# Mutating a minibinder against the head-tail adaptor protein

Target, the head-tail adaptor protein: MNKSSITTMNQLNNPARFNKLVHYEELKEYQNDDGHWIEGWKKSDLGTTYAQIRNIRGNEFIMAGAAQAKISARINTRYRKDVEEKYYELGEKLRLNYKGRIFEIEYLNNLEEKNIEHEFIVNEVR

Starting minibinder: NSKSQKKLIRIFFKIYSKVLNLIDEKGDGVNPEEVKEFIREEVKKHGGDNDELMKALLSYFEEYFEDLR

A model of the two together, with the target as the first chain:
Amino acid sequence: MNKSSITTMNQLNNPARFNKLVHYEELKEYQNDDGHWIEGWKKSDLGTTYAQIRNIRGNEFIMAGAAQAKISARINTRYRKDVEEKYYELGEKLRLNYKGRIFEIEYLNNLEEKNIEHEFIVNEVR
Amino acid sequence: NSKSQKKLIRIFFKIYSKVLNLIDEKGDGVNPEEVKEFIREEVKKHGGDNDELMKALLSYFEEYFEDLR
């Protein structure tokens, strides 16, 4: 493998690019002081992970005959099986938080199905 | 409507993510025509003859490359 190929592979797996600490949140039901069930976003047992956050140009897509899709960023992390399982269990009730910026998950991709890196396609909520 | 639309959106984002990763891998050497052909192949593989899915992905990435100029 020549030096150029090694550099390309190293950039794809370069841990320095995962330099933003994000935490997972879950939408949970709980009783308030009056005994009423309410919903609220709470920190997830999944904890934190270091991520690469890259903004995406073009915030909105409309497919004719299909539902409107929104995206605003790509968030890449190391693969974590527990995160993947929680996303498939919770769907919209799992989100990412970076310094108070809230990212709803539109799609979770296990890159090349290699169990090495996750890519979250996300929409930032204002 | 909702089950069919959810499947279509999932296929869209699957292909979208694959295309973004192809672009990342190619870096400055990315060829827009190669990317368009990859999109056509992926849509046929996962979306069949869905012209609307094809148009949406091709249109998005045509704009993507225009914005890079």
């Amino acid at each position: 493998m020549n030096k150029s190929s090694i550099t390309t592979m190293n950039q794809l797996n370069n841990p320095a690019r995962f330099n933003k600490l994000v935490h997972y949140e879950e939408l949970k039901e709980y009783q308030n002081d009056d005994g009423h069930w309410i919903e609220g976003w709470k920190k997830s047992d999944l904890g934190t992970t270091y991520a690469q956050i890259r903004n995406i140009r073009g915030n909105e897509f409309i497919m004719a005959g299909a539902a409107q899709a929104k995206i605003s960023a790509r968030i890449n992390t190391r693969y974590r099986k527990d995160v993947e399982e929680k996303y498939y269990e919770l769907g919209e009730k799992l989100r990412l938080n970076y310094k108070g910026r809230i990212f709803e998950i539109e799609y979770l991709n296990n890159l090349e199905e290699k169990n090495i890196e996750h890519e979250f396609i996300v929409n930032e909520v204002r | 409507n909702s089950k069919s639309q959810k499947k279509l959106i999932r296929i869209f984002f699957k292909i979208y993510s694959k295309v973004l990763n192809l672009i990342d891998e190619k870096g400055d050497g990315v060829n827009p025509e190669e990317v368009k052909e990859f999109i056509r192949e992926e849509v046929k593989k996962h979306g069949g003859d869905n012209d609307e899915l094809m148009k949406a992905l091709l249109s998005y990435f045509e704009e993507y490359f225009e914005d890079l100029r």

Every structure here is predicted, and every verdict on binding is inferred from those predictions rather than measured.

## Phe13Trp/Asp24Lys

The first mutant, Phe13Trp/Asp24Lys, is predicted to bind worse than the starting design, which stays the current lead. Both positions lie on binder helix 1. Phe13 nestles among the target's Ala69, Ile71, Glu106, Tyr107 and Ile121, while Asp24 forms salt bridges with target Arg54 and Arg74.

The mutant cannot be placed reliably on the target. Tryptophan may be too bulky, and lysine may repel the arginines, but their effects cannot be separated here.

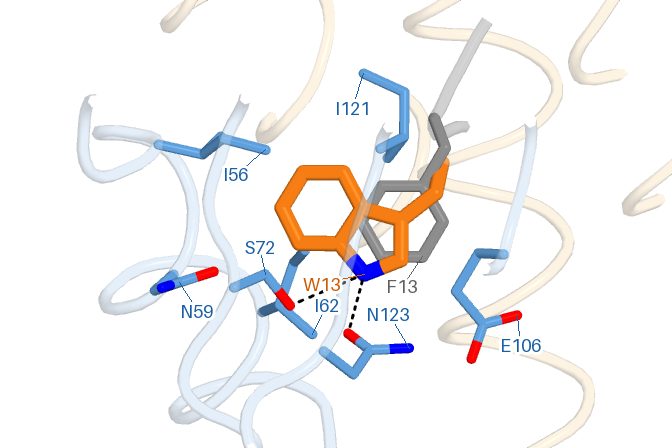
Phe13Trp, with the old side chain in gray, the new one in orange, and target residues including Ile56, Glu106 and Ile121 in blue. Here and below, any dashes link polar atoms that lie close in one sampled model; the discussion ignores those that don't recur across predictions.

## Gln5Ile/Asp67Ser

Gln5Ile/Asp67Ser is level with the current lead by the score and is not kept. On helix 1, isoleucine rests against target Ala66, which glutamine only grazes. On helix 3, residue 67 skims target Arg57 in either form. Other contacts are traded: binder Asn21, for example, gains a hydrogen bond to target Arg74 but leaves target Leu111. The gains and losses may cancel.

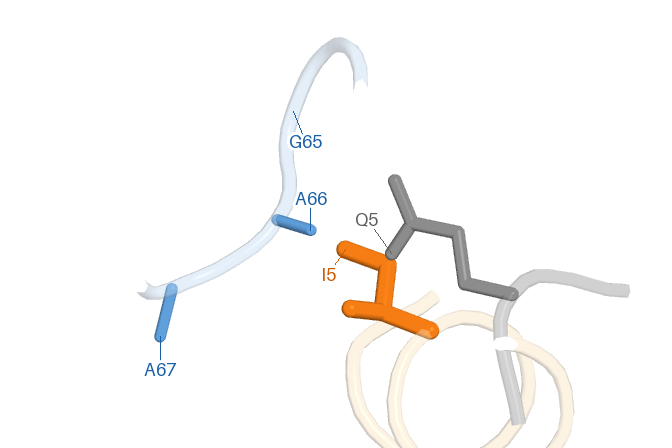
Gln5Ile beside target Gly65, Ala66 and Ala67.

## Arg10Lys/Glu52Asn

Predicted binding hardly moves with Arg10Lys/Glu52Asn, so the current lead stands. Binder Arg10 only brushes target Tyr107, whereas lysine donates a hydrogen bond to the backbone of target Glu106. On helix 3, asparagine leans on target Ala64 just as glutamate does. The new hydrogen bond may be worth little because water can satisfy the same groups.

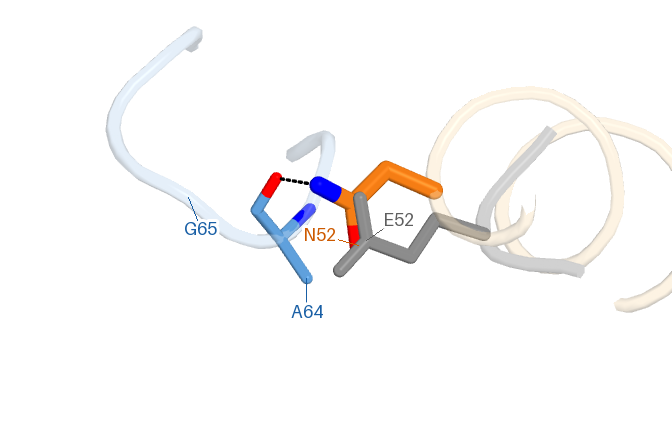
Glu52Asn next to target Ala64 and Gly65.

## Glu25Asp

Glu25Asp is computed to be about neutral and is set aside. The mutation shortens an acidic side chain on helix 1 that has no stable contact with the target, which fits a small effect. However, the mutant's placement is uncertain, and the contacts do not explain why.

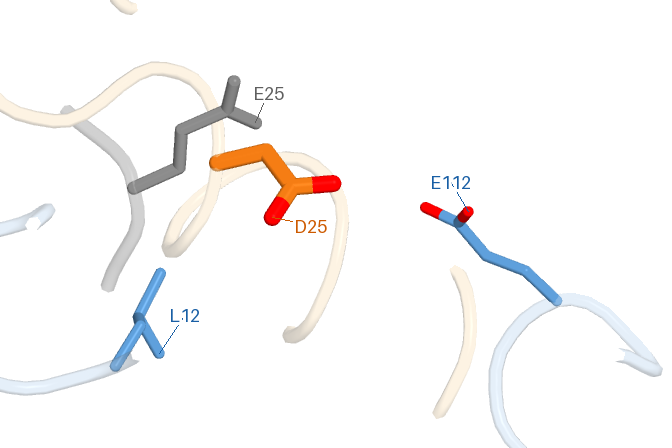
Glu25Asp with target Leu12 and Glu112.

## Tyr60Trp

By the score, Tyr60Trp is neither superior nor inferior, and tyrosine stays. This helix 3 residue lies against target Phe61. With the larger tryptophan, the binder shifts and the new ring makes only glancing contact with target Asn59, suggesting that the original aromatic pairing is dispensable.

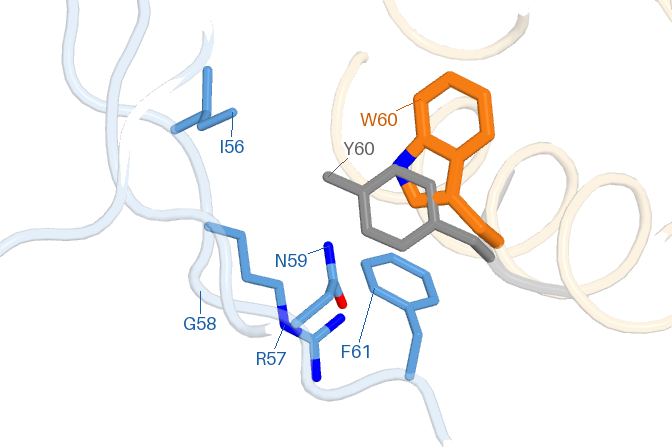
Tyr60Trp near target Arg57, Asn59 and Phe61.

## Ala56Ile/Tyr60Phe

The helix 3 mutant Ala56Ile/Tyr60Phe is predicted to bind about as well as the current lead and is not adopted. Isoleucine keeps alanine's contact with target Met63, while the ring at position 60 moves from target Phe61 to Asn59. Binder Leu8 also reaches target Met63, and binder Glu52 hydrogen-bonds to the backbone of target Ala64. Extra contact along this stretch seems to add little.

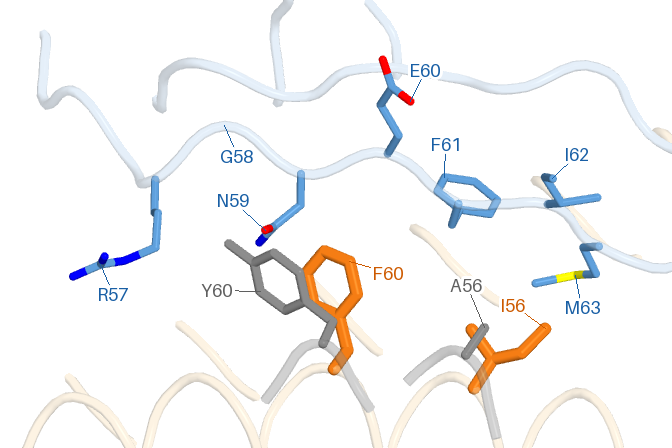
Ala56Ile and Tyr60Phe along the target segment from Arg57 to Met63.

## Arg10Glu/Asn21Leu

Arg10Glu/Asn21Leu is inferior by the score and is dropped. Binder Arg10 has only a light touch on target Tyr107, but binder Asn21 sits against target Leu111 and hydrogen-bonds to target Glu119. No dependable binding arrangement emerges for the mutant. Leucine cannot make that hydrogen bond, which is one plausible cause, although the charge reversal at position 10 could also contribute.

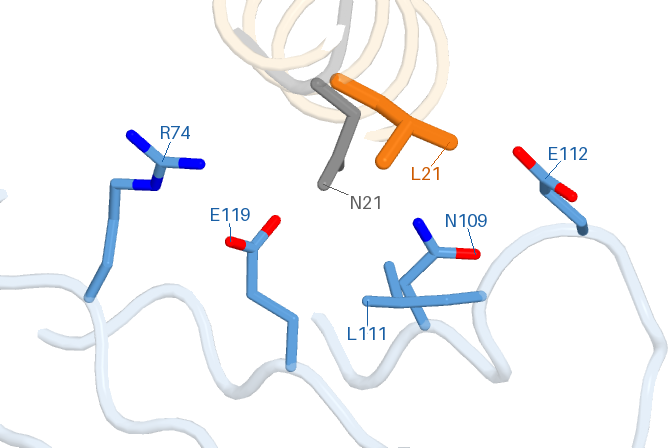
Asn21Leu among target Arg74, Asn109, Leu111 and Glu119.

## Ile9Lys

Ile9Lys is predicted to bind better and becomes the current lead. Isoleucine at this helix 1 position touches Ala67 in a target loop. Lysine, longer and positively charged, forms a salt bridge with Glu106 on a target strand, and binder Gln5 settles against target Ala66. The likely source of the gain is the exchange of a modest nonpolar contact for a complementary charge pair.

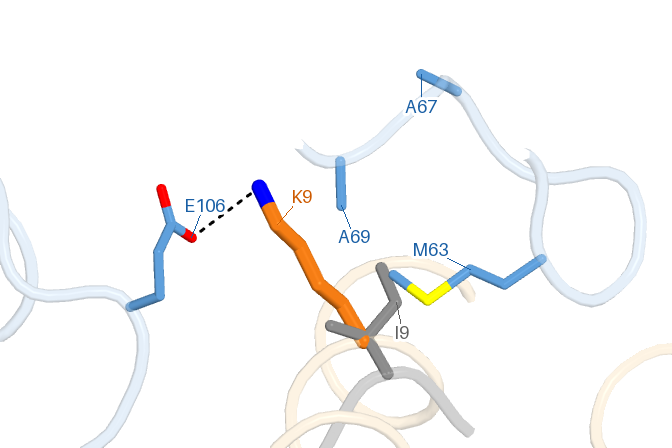
Ile9Lys with target Met63, Ala67, Ala69 and Glu106.

## Ser17Glu

Made on the Lys9 background, Ser17Glu is computed to be strongly unfavorable and is discarded. The small serine on helix 1 fits against target Tyr107, Asn109 and Ile121, and hydrogen-bonds to target Asn109 and Glu119. With glutamate, the prediction finds no convincing complex. The longer side chain probably crowds this spot while bringing a negative charge close to Glu119.

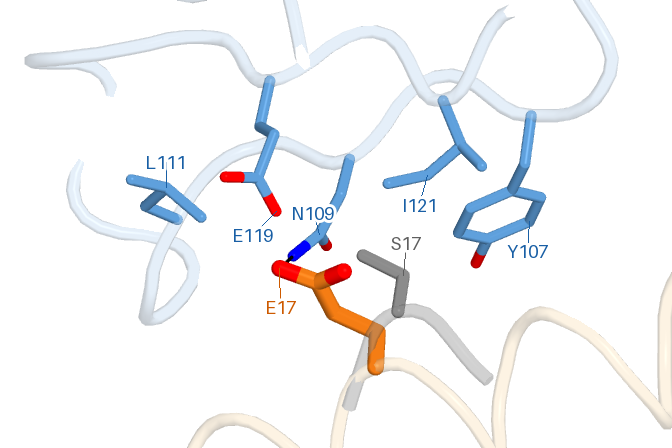
Ser17Glu among target Tyr107, Asn109, Glu119 and Ile121.

## Tyr16Asp/Glu52Arg

Tyr16Asp/Glu52Arg is far inferior by the score, leaving the current lead in place. Binder Tyr16 covers a hydrophobic patch formed by target Ile56, Ile71 and Ile121, while binder Glu52 touches target Ala64. The mutant's position on the target is unresolved. Replacing an aromatic ring with a short, charged group against isoleucines is the likelier problem, though neither mutation is tested alone.

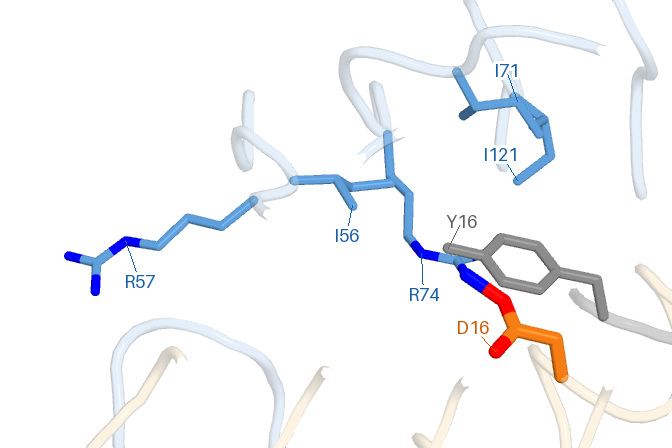
Tyr16Asp facing target Ile56, Ile71 and Ile121.

## Arg10Met

With Arg10Met, predicted binding is essentially unchanged, and arginine is retained. In the current lead, binder Arg10 hydrogen-bonds to target Tyr87. Methionine gives that up and lies against target Tyr107, while binder Tyr60 picks up a contact with target Asn59. The polar and nonpolar options appear roughly interchangeable.

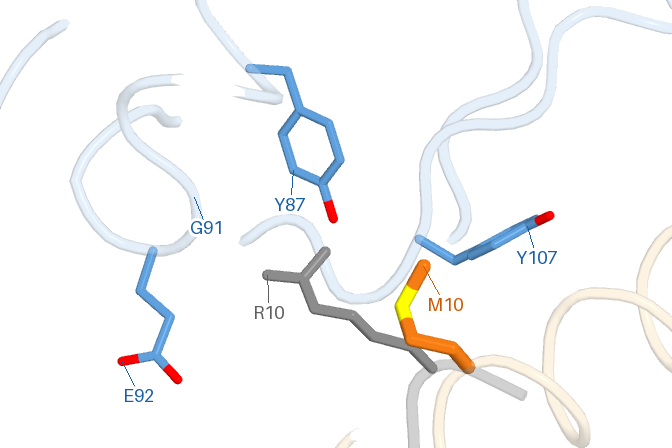
Arg10Met with target Tyr87 and Tyr107.

## Asp24Leu

Asp24Leu is predicted to bind much worse and is not carried forward. Binder Asp24 touches target Leu12 and pairs with target Arg54 and Arg74, although it also sits near the like charge of target Glu119. Leucine has a similar branched shape but no charge, and the mutant lacks a reliable placement. Losing the salt bridges apparently outweighs any relief from repulsion.

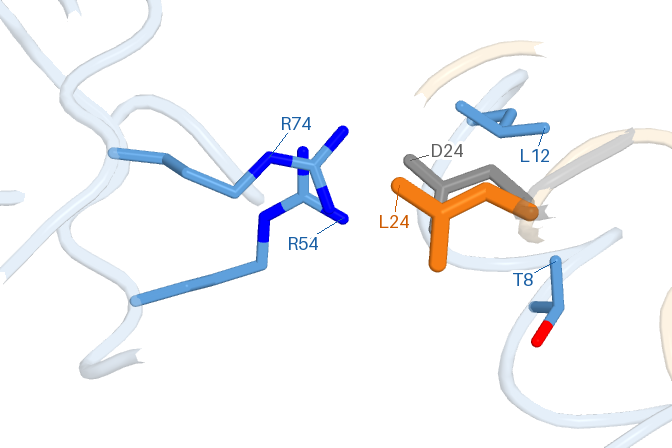
Asp24Leu, overlaid on the current lead's pose, with target Leu12, Arg54 and Arg74.

## Asp24Tyr

At the same position, Asp24Tyr is computed to be highly unfavorable, so aspartate stays. Again, no trustworthy complex is predicted. Tyrosine can hydrogen-bond and stack against arginine, but it offers no negative charge to target Arg54 and Arg74. Together with the leucine mutant and the earlier one carrying lysine, this points to charge as the important feature of binder position 24.

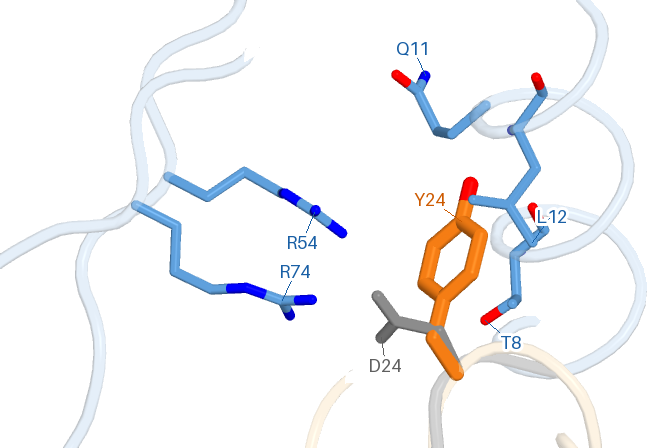
Asp24Tyr, overlaid on the current lead's pose, with target Gln11, Leu12, Arg54 and Arg74.

## Leu8Glu

Leu8Glu roughly ties with the current lead by the score and is passed over. Leucine on helix 1 rests on target Ala64, which glutamate scarcely reaches. Since the position tolerates both a new charge and a looser contact, it is probably peripheral to the interface.

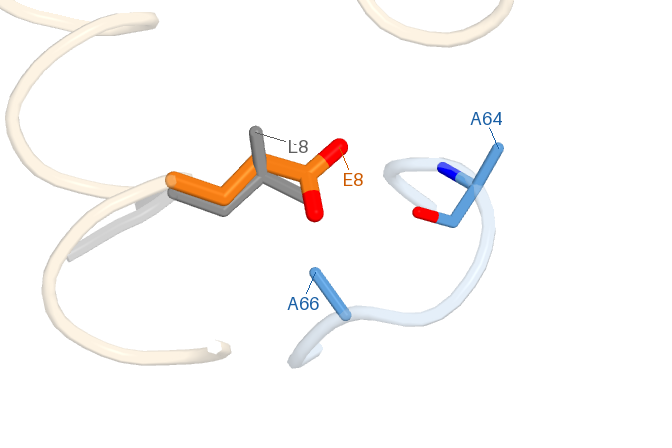
Leu8Glu near target Ala64 and Ala66.

## Lys14Trp

Lys14Trp makes no clear difference to predicted binding, and lysine remains. Both side chains lie against target Tyr107 from helix 1, and the mutant loses the contact between binder Gln5 and target Ala66. Lysine's hydrocarbon stem may already supply what packing is useful here.

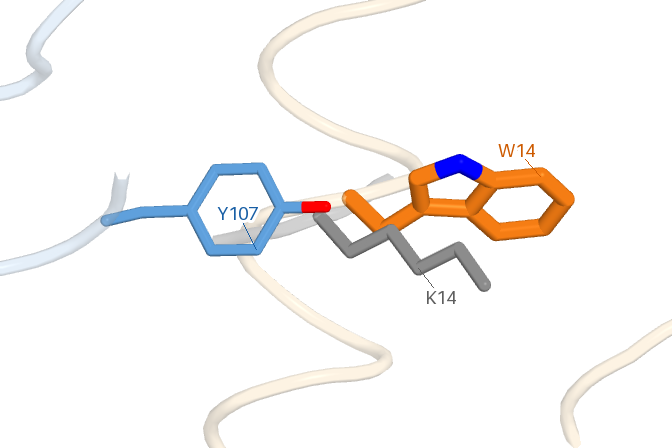
Lys14Trp beside target Tyr107.

## Phe13Leu/Ser17Ala

Phe13Leu/Ser17Ala is far superior by the score, and both mutations join Lys9 in the current lead. The positions are one turn apart on helix 1. Leucine keeps phenylalanine's contacts with target Ile71, Glu106 and Tyr107 but gives up Phe61, Ala69 and Ile121. Alanine stays against target Tyr107 and loses serine's hydrogen bonds to target Asn109 and Glu119.

Elsewhere, binder Phe12 gains contact with target Ala69, binder Asn21 hydrogen-bonds to target Asn109, and binder Tyr60 meets target Asn59. Smaller side chains may let the helix seat more comfortably, and alanine favors helix formation more than serine does. These are inferences, and neither mutation can take the credit alone.

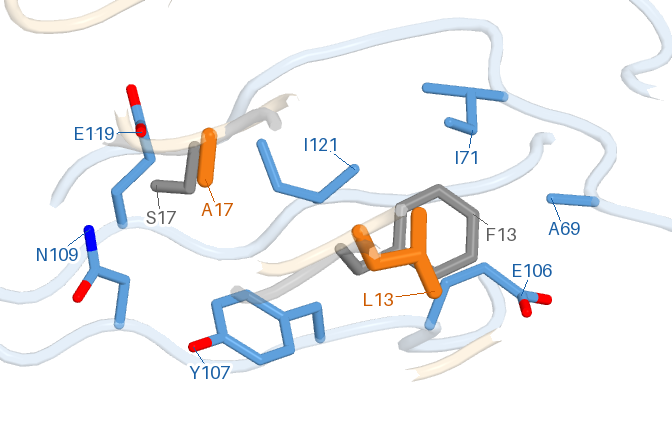
Phe13Leu and Ser17Ala facing target Ile71, Glu106, Tyr107, Asn109 and Glu119.

## Glu25Tyr

The computed effect of Glu25Tyr is negligible, and it is not kept. Tyrosine removes a like-charge pairing between binder Glu25 and target Glu112 but finds no lasting partner of its own. Binder Arg10 and Asp24 gain contacts with target Tyr107 and Leu12, respectively. The repulsion may be mild because water screens it.

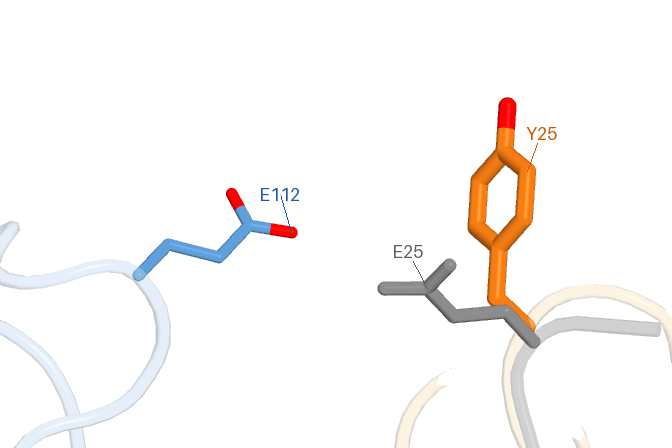
Glu25Tyr near target Glu112.

## Tyr16Phe

Tyr16Phe is computed to be favorable and enters the current lead. The mutation removes only a hydroxyl group, and the ring still sits on target Ile56 and Ile71. Binder Asn21 loses its hydrogen bond to target Asn109, so the contacts alone do not explain the gain. A fully nonpolar ring may simply be cheaper to bury against isoleucines.

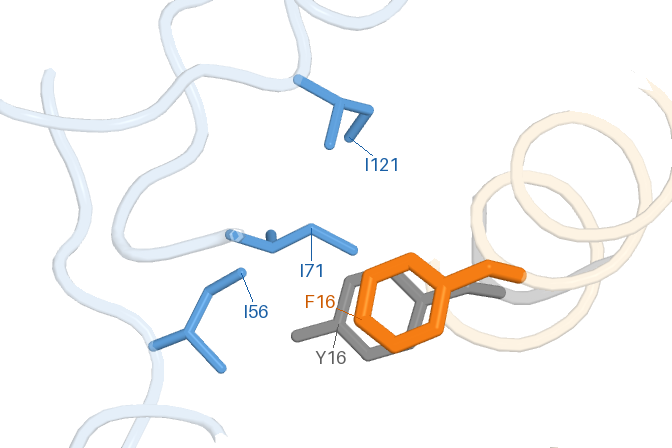
Tyr16Phe with target Ile56, Ile71 and Ile121.

## Lys14Leu/Leu20Lys

Lys14Leu/Leu20Lys is predicted to bind far worse and is rejected. In the current lead, Lys14 lies along target Tyr107 and Leu20 against target Arg74, whereas the mutant has no well-defined placement. Lysine at position 20 would put a positive charge beside that arginine. Position 14 tolerates tryptophan in an earlier mutant, which makes Leu20Lys the stronger suspect without isolating it.

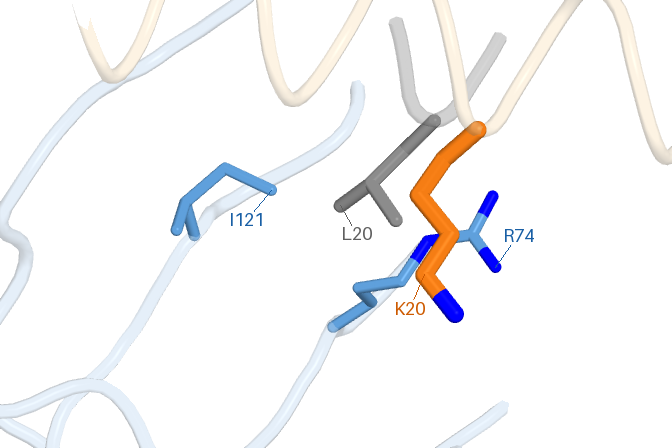
Leu20Lys with target Arg74 and Ile121.

## Ile9Lys/Phe13Leu/Tyr16Phe/Ser17Ala

The best design overall carries Ile9Lys/Phe13Leu/Tyr16Phe/Ser17Ala, all on helix 1. It is predicted to bind far better than the starting design, and its interface is modelled with confidence.

Final sequence: NSKSQKKLKRIFLKIFAKVLNLIDEKGDGVNPEEVKEFIREEVKKHGGDNDELMKALLSYFEEYFEDLR

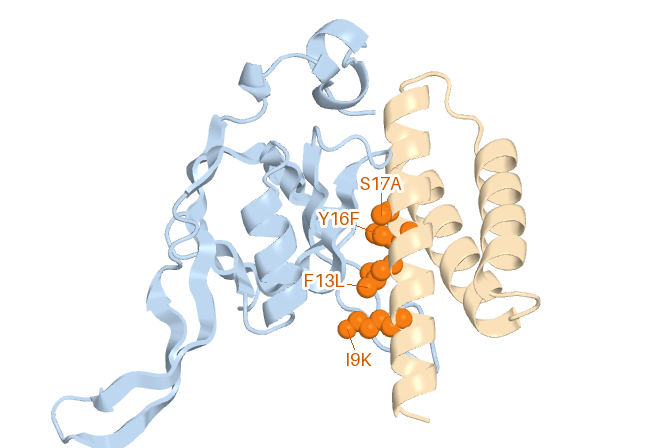
The final complex, with the target in pale blue, the binder in pale orange and the mutated side chains as orange spheres.

## What this target wants from a binder

The predictions favor an interface carried by helix 1, with a compact nonpolar center. Binder Leu13 meets target Ile71, Glu106 and Tyr107, binder Phe16 covers target Ile56 and Ile71, and binder Ala17 fits against target Tyr107 and Ile121. That suggests a medium hydrophobic residue at 13 together with a very small one at 17, and a nonpolar ring at 16. Binder Phe12 and Leu20 extend this surface, the former onto target Met63 and Ala69 and the latter onto target Arg74.

On either side, the predictions favor complementary charges: a lysine at binder position 9 for target Glu106, and an aspartate at 24 for target Arg54 and Arg74. Binder Asn21 adds a hydrogen bond to target Glu119 that is probably worth keeping.

The clearest things to avoid, by these predictions, are removing the acid at binder position 24 and placing glutamate at 17. Double mutants also argue, less directly, against tryptophan at 13, aspartate at 16 and lysine at 20. The mutations tried at binder positions 5, 8, 10, 14 and 25, and along helix 3, bring no predicted gain, even when they add contacts.